# Designing a minibinder against ribosome-binding factor A

Target sequence: MSRNLPYNRADRIAQQIYQVAASFIYEDTDDERLIGIQITRAAMTNDLSIARIYFYLDGGKDKQEAAKHALEAKRSGLKHKIGQELLLKIMPRIDFFLDEGVENAERIEEILKNLKSEV

Starting binder sequence: SIRALLEELAKWHRENRRKSPNAPEPVDDVDNATLDQFEGLLEFYLDYKVMFRGMSEKEAQELKDFVMSLAQ

Folding the sequences together gives this model.
Amino acid sequence: MSRNLPYNRADRIAQQIYQVAASFIYEDTDDERLIGIQITRAAMTNDLSIARIYFYLDGGKDKQEAAKHALEAKRSGLKHKIGQELLLKIMPRIDFFLDEGVENAERIEEILKNLKSEV
Amino acid sequence: SIRALLEELAKWHRENRRKSPNAPEPVDDVDNATLDQFEGLLEFYLDYKVMFRGMSEKEAQELKDFVMSLAQ
């Protein structure tokens, strides 16, 4: 755990679920609550029983909560697409969360950019 | 600065450790963090960039090597 392995199976599947979810949402144009949404990451428990899908949408907590409800309404369609595109023994539970780390990531990128420019 | 990067990486870890089963150990004392702890936090952030934000593994390795050279 102290040394990072590039992937384990949970991380690989999480990346695949992220890609399917991002594609699924990009193709879906019928819900105004999802306009401007990004799927930003996914995480998987090691036993592969739960997939957490993270999203971000600008515009405040009420708009973000409405977007979460819109995603939850599409959960069954997303599970179907995951089942079509991935060979999973057991379909995980899909949970959606606001990505509260987006602003911190922006600060990290700014610092890294500044470090590169100082050399 | 490297110090500013370490502070934000420690915050990133605190905000994101429960999103990944492979998160490194917490770093509670930023002022006395070792180079190994710093590298672990940096790797944790860069893994996110590789997996979800379009960074290649080669880019991640080059950036890590660069940052670690500045931290020594």

The target is ribosome-binding factor A from an unclassified deltaproteobacterium, and the binder is a three-helix protein of 72 residues. The site includes a target helix carrying Asn104, Arg107, Ile108, Glu109 and Leu112, a strand surface around Arg41, and another helix bearing Asp11, Gln15 and Tyr18. Every structure and binding outcome here comes from computation, with no experiment behind it.

Each mutant is compared with the parent sequence, meaning the best design at that point. Mutations always refer to the binder.

## The first helix and the contact with target Tyr18

What does K11E do to predicted affinity for the target?

Result: It leaves it about unchanged. Binder Lys11 rests against target Asn104. Glutamate keeps that contact and adds a salt bridge to target Arg107, but the attractive pairing brings no clear benefit, and the parent sequence stays.

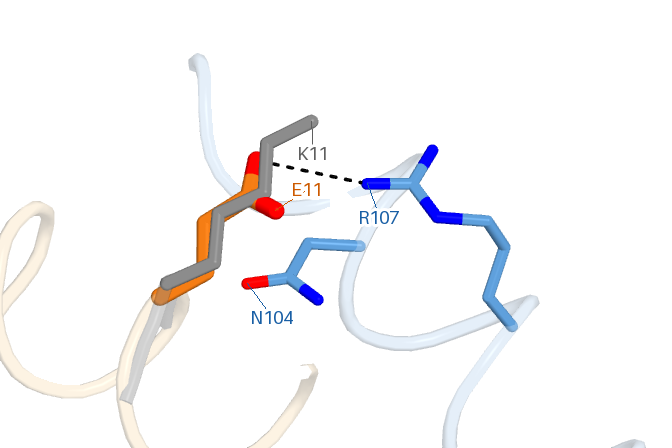
K11E beside target Asn104 and Arg107, with the old side chain gray, the new one orange and target residues blue. The close-ups each come from a single predicted structure, whose polar contacts are dashed; the text goes by what most predictions agree on, which may be fewer bonds.

What is the verdict on L9H: tighter, looser or the same binding?

Result: Much looser, by prediction. Binder Leu9 lies against target Ile108, whereas the histidine mutant cannot be placed reliably on the target. A polar ring probably suits this hydrophobic spot poorly.

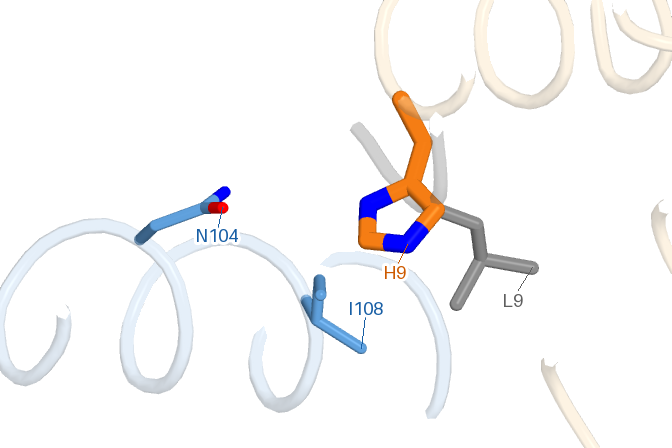
L9H, overlaid on the parent's pose, with target Asn104 and Ile108.

Does the E8K mutant lose or gain affinity relative to the parent sequence?

Result: It loses a great deal of predicted affinity. Binder Glu8 forms a salt bridge with target Arg107 and a hydrogen bond with target Asn104. Lysine puts a positive charge beside that arginine, and binder Trp12 loses its backbone hydrogen bond to the asparagine. Trading attraction for repulsion is a likely part of the cost.

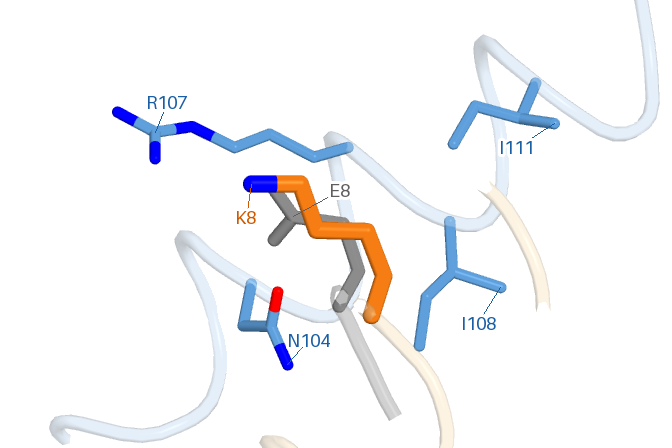
E8K with target Asn104, Arg107, Ile108 and Ile111.

In what direction, if any, does F52M move binding?

Result: Sharply downward in the prediction. Binder Phe52 nestles against target Tyr18, Arg41 and Ala42, with a backbone hydrogen bond to the tyrosine. The mutant has no dependable bound arrangement, which suggests that flexible methionine cannot replace the broad, rigid ring.

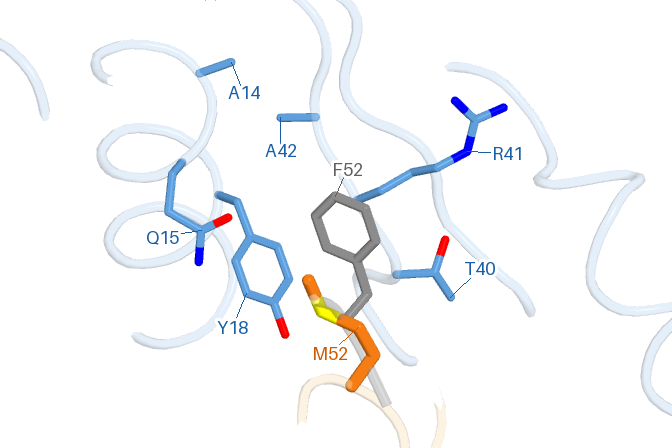
F52M among target Ala14, Gln15, Tyr18, Thr40, Arg41 and Ala42.

Is E8D a gain or a loss for binding?

Result: A large predicted loss. Aspartate keeps the salt bridge to target Arg107 and the hydrogen bond to target Asn104, but no longer reaches target Ile111. Binder Phe52 also loses touch with target Ala42. Taken with E8K, this suggests that the position needs glutamate's length as well as its charge.

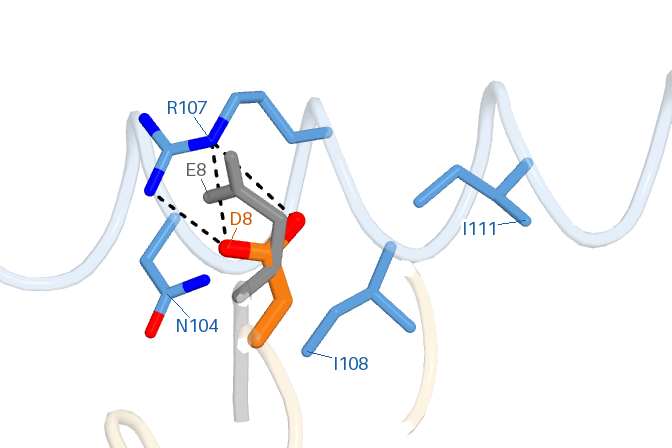
E8D with target Asn104, Arg107, Ile108 and Ile111.

## Along the target helix

What does V67A do to predicted affinity?

Result: It lowers it. Binder Val67, in the third helix, only grazes target Leu112, as does alanine. The changes lie elsewhere: binder Leu63 leaves that leucine, and binder Tyr45 gives up target Glu109 for a hydrogen bond to the backbone of target Ala105. Valine may help hold the binder's helices in position.

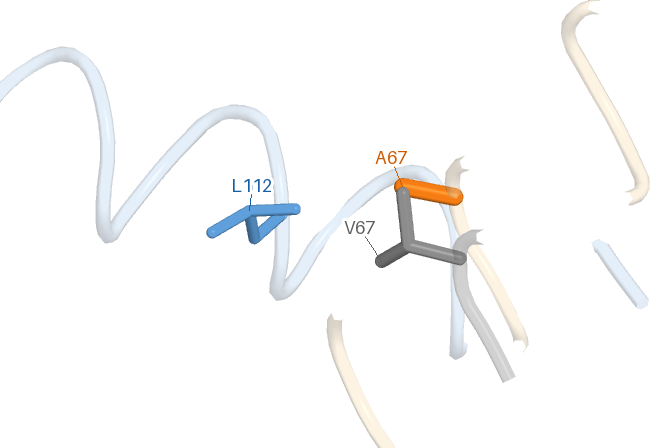
V67A near target Leu112.

Is binding tighter, looser or the same with E15I?

Result: Tighter, as modelled, and this mutant becomes the parent sequence. Binder Glu15 has no lasting contact with the target, while isoleucine settles against target Glu100 and Gly101. Glycine leaves room for a branched hydrophobic group, and removing a negative charge near the target's glutamate may also help.

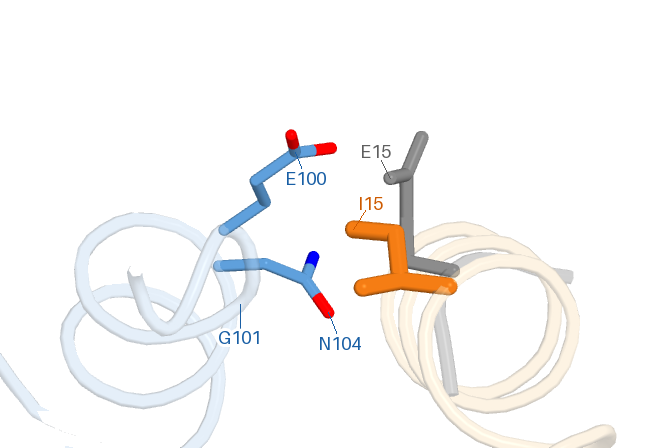
E15I with target Glu100, Gly101 and Asn104.

## The binder loop and its flanking helices

Could you say whether P21S loses or gains affinity against the parent sequence?

Result: Neither gain nor loss is predicted. Binder Pro21, in the loop after the first helix, touches target Asn46, whereas serine hydrogen-bonds to target Asn8. The exchange appears roughly even, and proline stays.

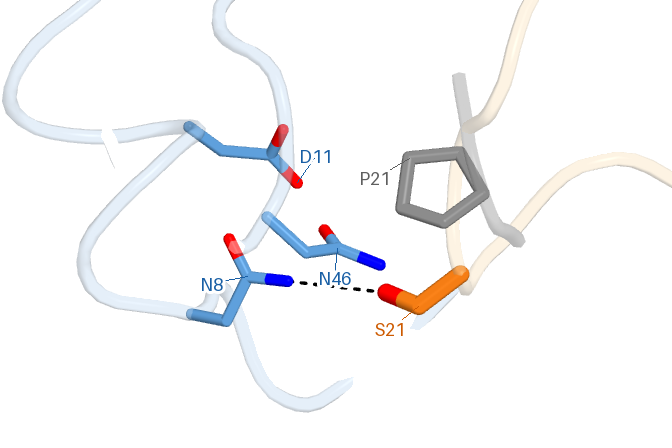
P21S near target Asn8, Asp11 and Asn46.

Which way, if at all, does L9F+F52Y move binding?

Result: Downward, according to the calculation. Binder Phe9 meets target Ile108 just as leucine does. Binder Tyr52 keeps target Tyr18 and Arg41, adds contact with target Gln15, and hydrogen-bonds to the backbone of target Ala42. Meanwhile, binder Tyr45 loses its packing against target Glu109. The extra bulk may disturb the fit, but neither mutation can be blamed alone.

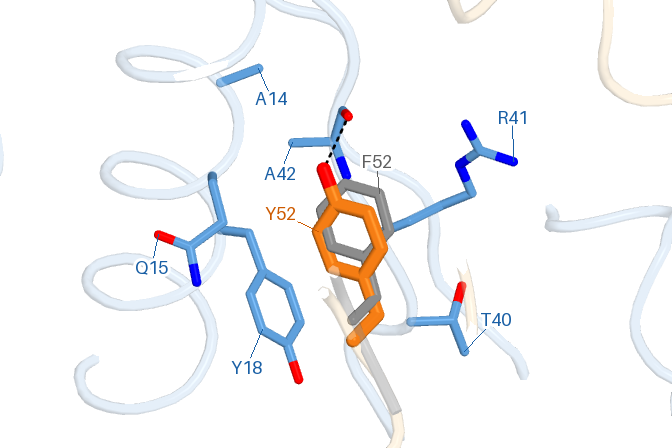
F52Y among target Ala14, Gln15, Tyr18, Thr40, Arg41 and Ala42.

Would G40A be a gain or a loss for binding?

Result: Neither one, by prediction. Alanine generally favors a helix more than glycine does, but neither residue engages the target steadily from this spot in the binder's second helix. The mutation is not kept.

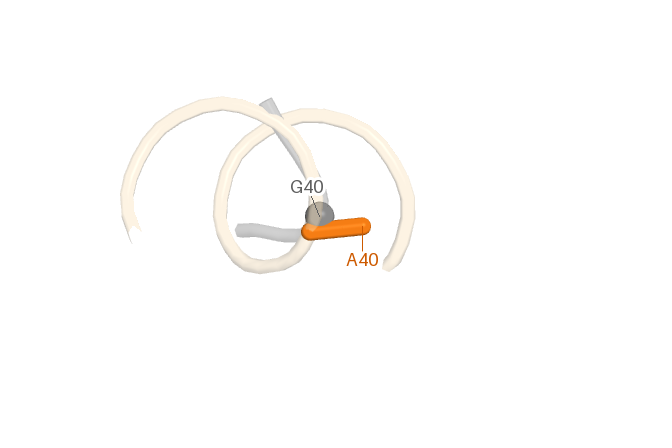
G40A, with no target residue near enough to draw.

How does K19P affect predicted affinity?

Result: It leaves it about the same, so lysine stays. Binder Lys19 lies on target Arg41 and Tyr54 and forms a salt bridge with target Asp99. Proline instead touches target Ala43 and Arg52. Losing the bridge may be offset by new packing and by removing a positive charge from beside target Arg41.

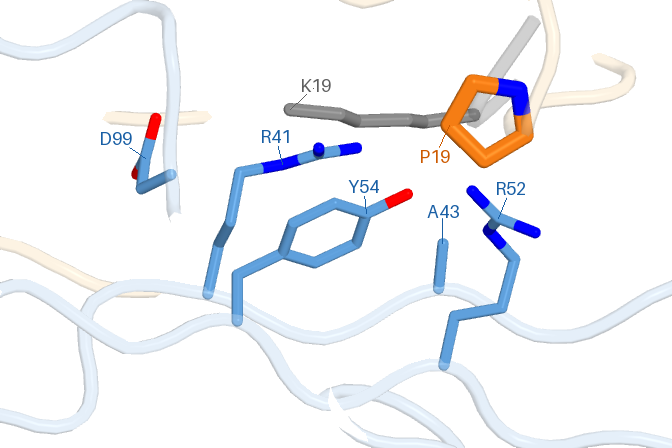
K19P with target Arg41, Ala43, Arg52, Tyr54 and Asp99.

What is the verdict on K11E now that the parent sequence carries Ile15: tighter, looser or the same?

Result: Tighter in the prediction, and the mutation is carried forward. Binder Lys11 now only brushes target Asn104, while glutamate sits against it. No salt bridge to target Arg107 appears this time, so the contacts explain the gain only partly. A mutation that is neutral in one background can help in another.

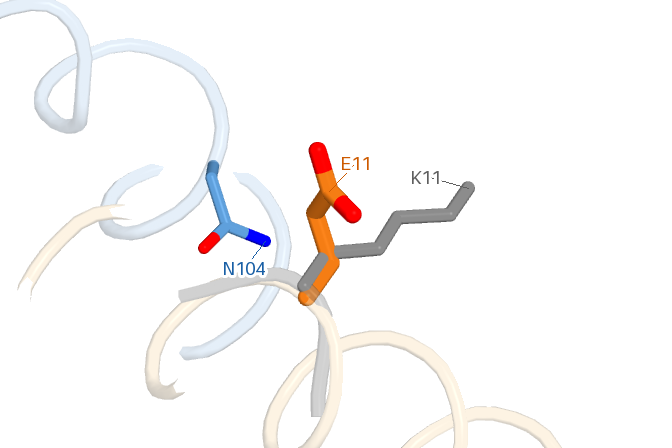
K11E beside target Asn104.

Does the Y48D mutant gain or lose affinity?

Result: It is predicted to lose heavily. Binder Tyr48, in the second helix, leans on target Arg41, and with aspartate no trustworthy complex emerges. Although an acid might seem a natural partner for arginine, the ring's reach and flat surface probably matter more.

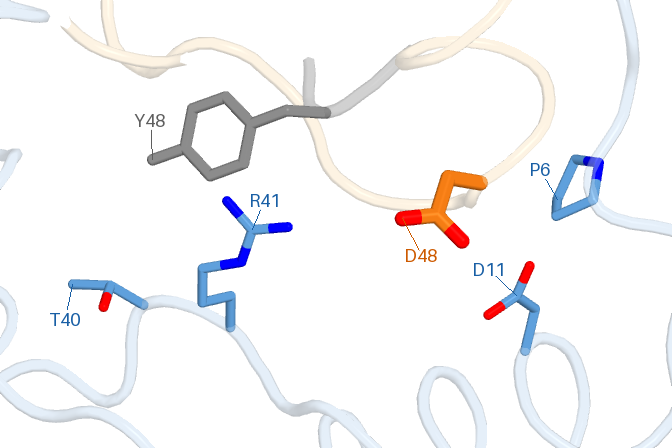
Y48D, overlaid on the parent's pose, with target Pro6, Asp11, Thr40 and Arg41.

In what direction, if any, does R18G+P21S shift binding?

Result: Upward, as computed, and both mutations join the parent sequence. Binder position 18 makes no consistent target contact before or after. Binder Pro21 merely skims target Asn8, Asp11 and Asn46, whereas serine hydrogen-bonds to that aspartate, with the backbone also taking part. Binder Met51 and Phe52 gain packing against target Gln15, though some contacts elsewhere lapse.

Glycine may let the loop bend so that serine meets the aspartate. However, P21S alone is tested only on an earlier parent sequence and R18G is never tested alone, so the credit belongs to the pair.

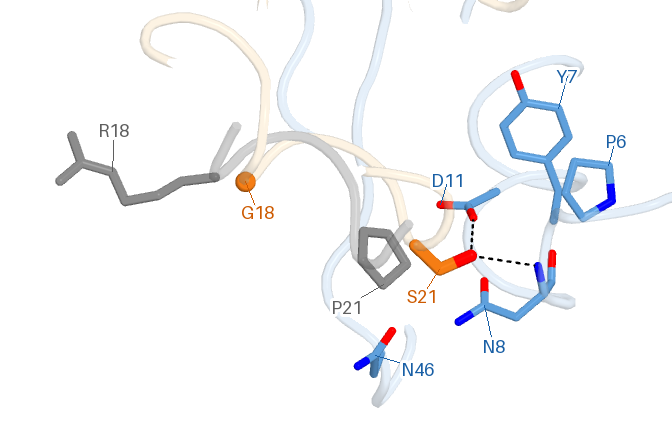
R18G+P21S with target Pro6, Tyr7, Asn8, Asp11 and Asn46.

## The second helix and the surroundings of target Arg41

Does F44Q amount to a gain or a loss for binding?

Result: A predicted loss. Neither residue at binder position 44 holds a target contact. Yet the backbone hydrogen bond between binder Ser21 and target Asp11 disappears, as does the packing of binder Met51 against target Gln15. Phenylalanine may support the binder's shape in a way that polar glutamine cannot.

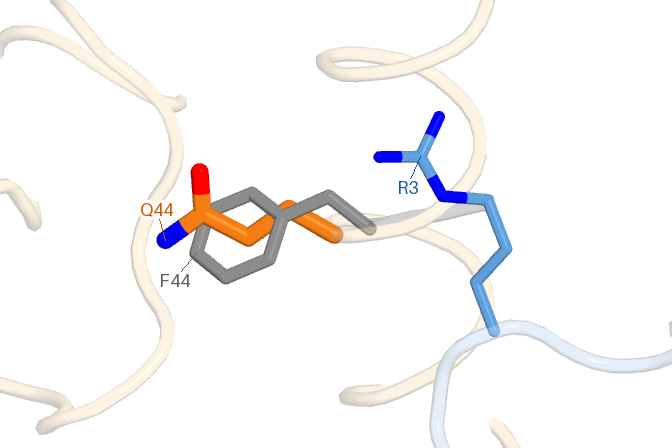
F44Q near target Arg3.

What does K19R+Y45H do to predicted affinity?

Result: It lowers it greatly. Binder Lys19 rests on target Arg41, Ala43 and Tyr54, while arginine makes only glancing contacts. Binder His45 keeps tyrosine's contacts with target Ala105 and Ile108, but loses both packing and hydrogen bonding to target Glu109, plausibly because it is shorter. Either mutation, or both, could be responsible.

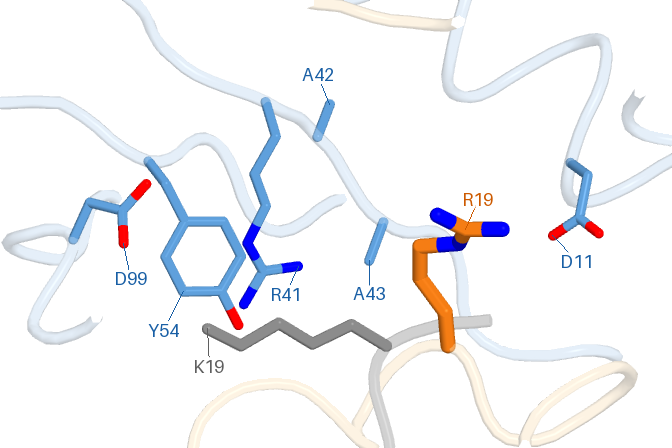
K19R with target Asp11, Arg41, Ala42, Ala43, Tyr54 and Asp99.

Does N16M make binding tighter, looser or no different?

Result: Far looser, as modelled. Binder Asn16, in the first helix, hydrogen-bonds to target Arg41, whereas methionine only lies against it. Binder Glu8, Glu11 and Trp12 also each lose an interaction with target Asn104. The small polar side chain may therefore help align the whole helix.

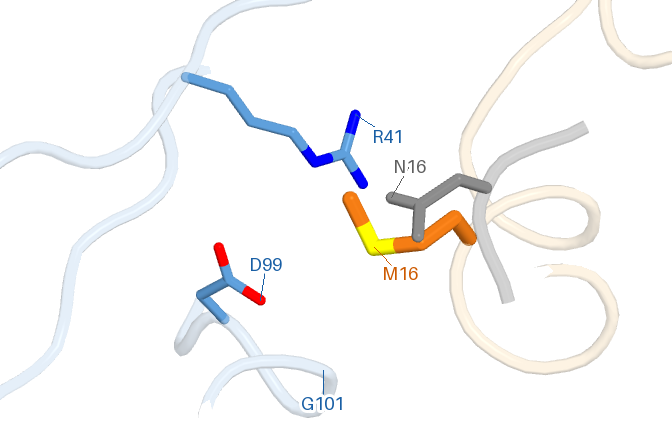
N16M with target Arg41, Asp99 and Gly101.

## The whole interface

The best design carries K11E+E15I+R18G+P21S. It is predicted to bind far better than the starting design, and its interface is modelled with confidence.

Final binder sequence: SIRALLEELAEWHRINRGKSSNAPEPVDDVDNATLDQFEGLLEFYLDYKVMFRGMSEKEAQELKDFVMSLAQ

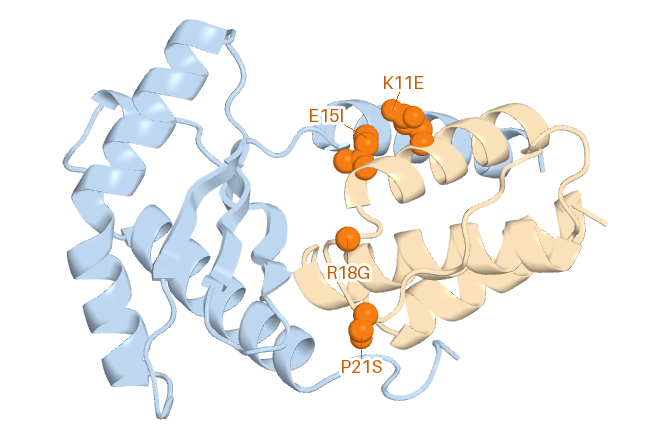
The final complex, with the target pale blue, the binder pale orange and the side chains changed by K11E+E15I+R18G+P21S as orange spheres.

What does this target want from a binder?

Along the target helix, the predictions favor hydrophobic cover with well-placed polar partners. Binder Leu9 covers target Ile108, and binder Ile15 extends the cover to target Gly101. Binder Leu5, Trp12, Leu63, Phe66 and Leu70 also line this helix, though no mutant tests them. The preferred polar partners are binder Glu8 facing target Arg107, binder Glu11 beside target Asn104 once the binder has Ile15, and probably binder Tyr45 reaching target Glu109.

Around target Arg41, the predictions favor aromatic rings at binder Tyr48 and Phe52 and a compact hydrogen-bonding side chain at binder Asn16. In the binder loop, they favor Gly18 together with Ser21, which reaches target Asp11.

They disfavor reversing the charge of binder Glu8 or shortening it, putting histidine at position 9, removing the rings at 48 or 52, and making position 16 hydrophobic. The pairs L9F+F52Y and K19R+Y45H also fare poorly. Binder Phe44 and Val67 are best kept as bulky hydrophobic residues, even though they hardly meet the target.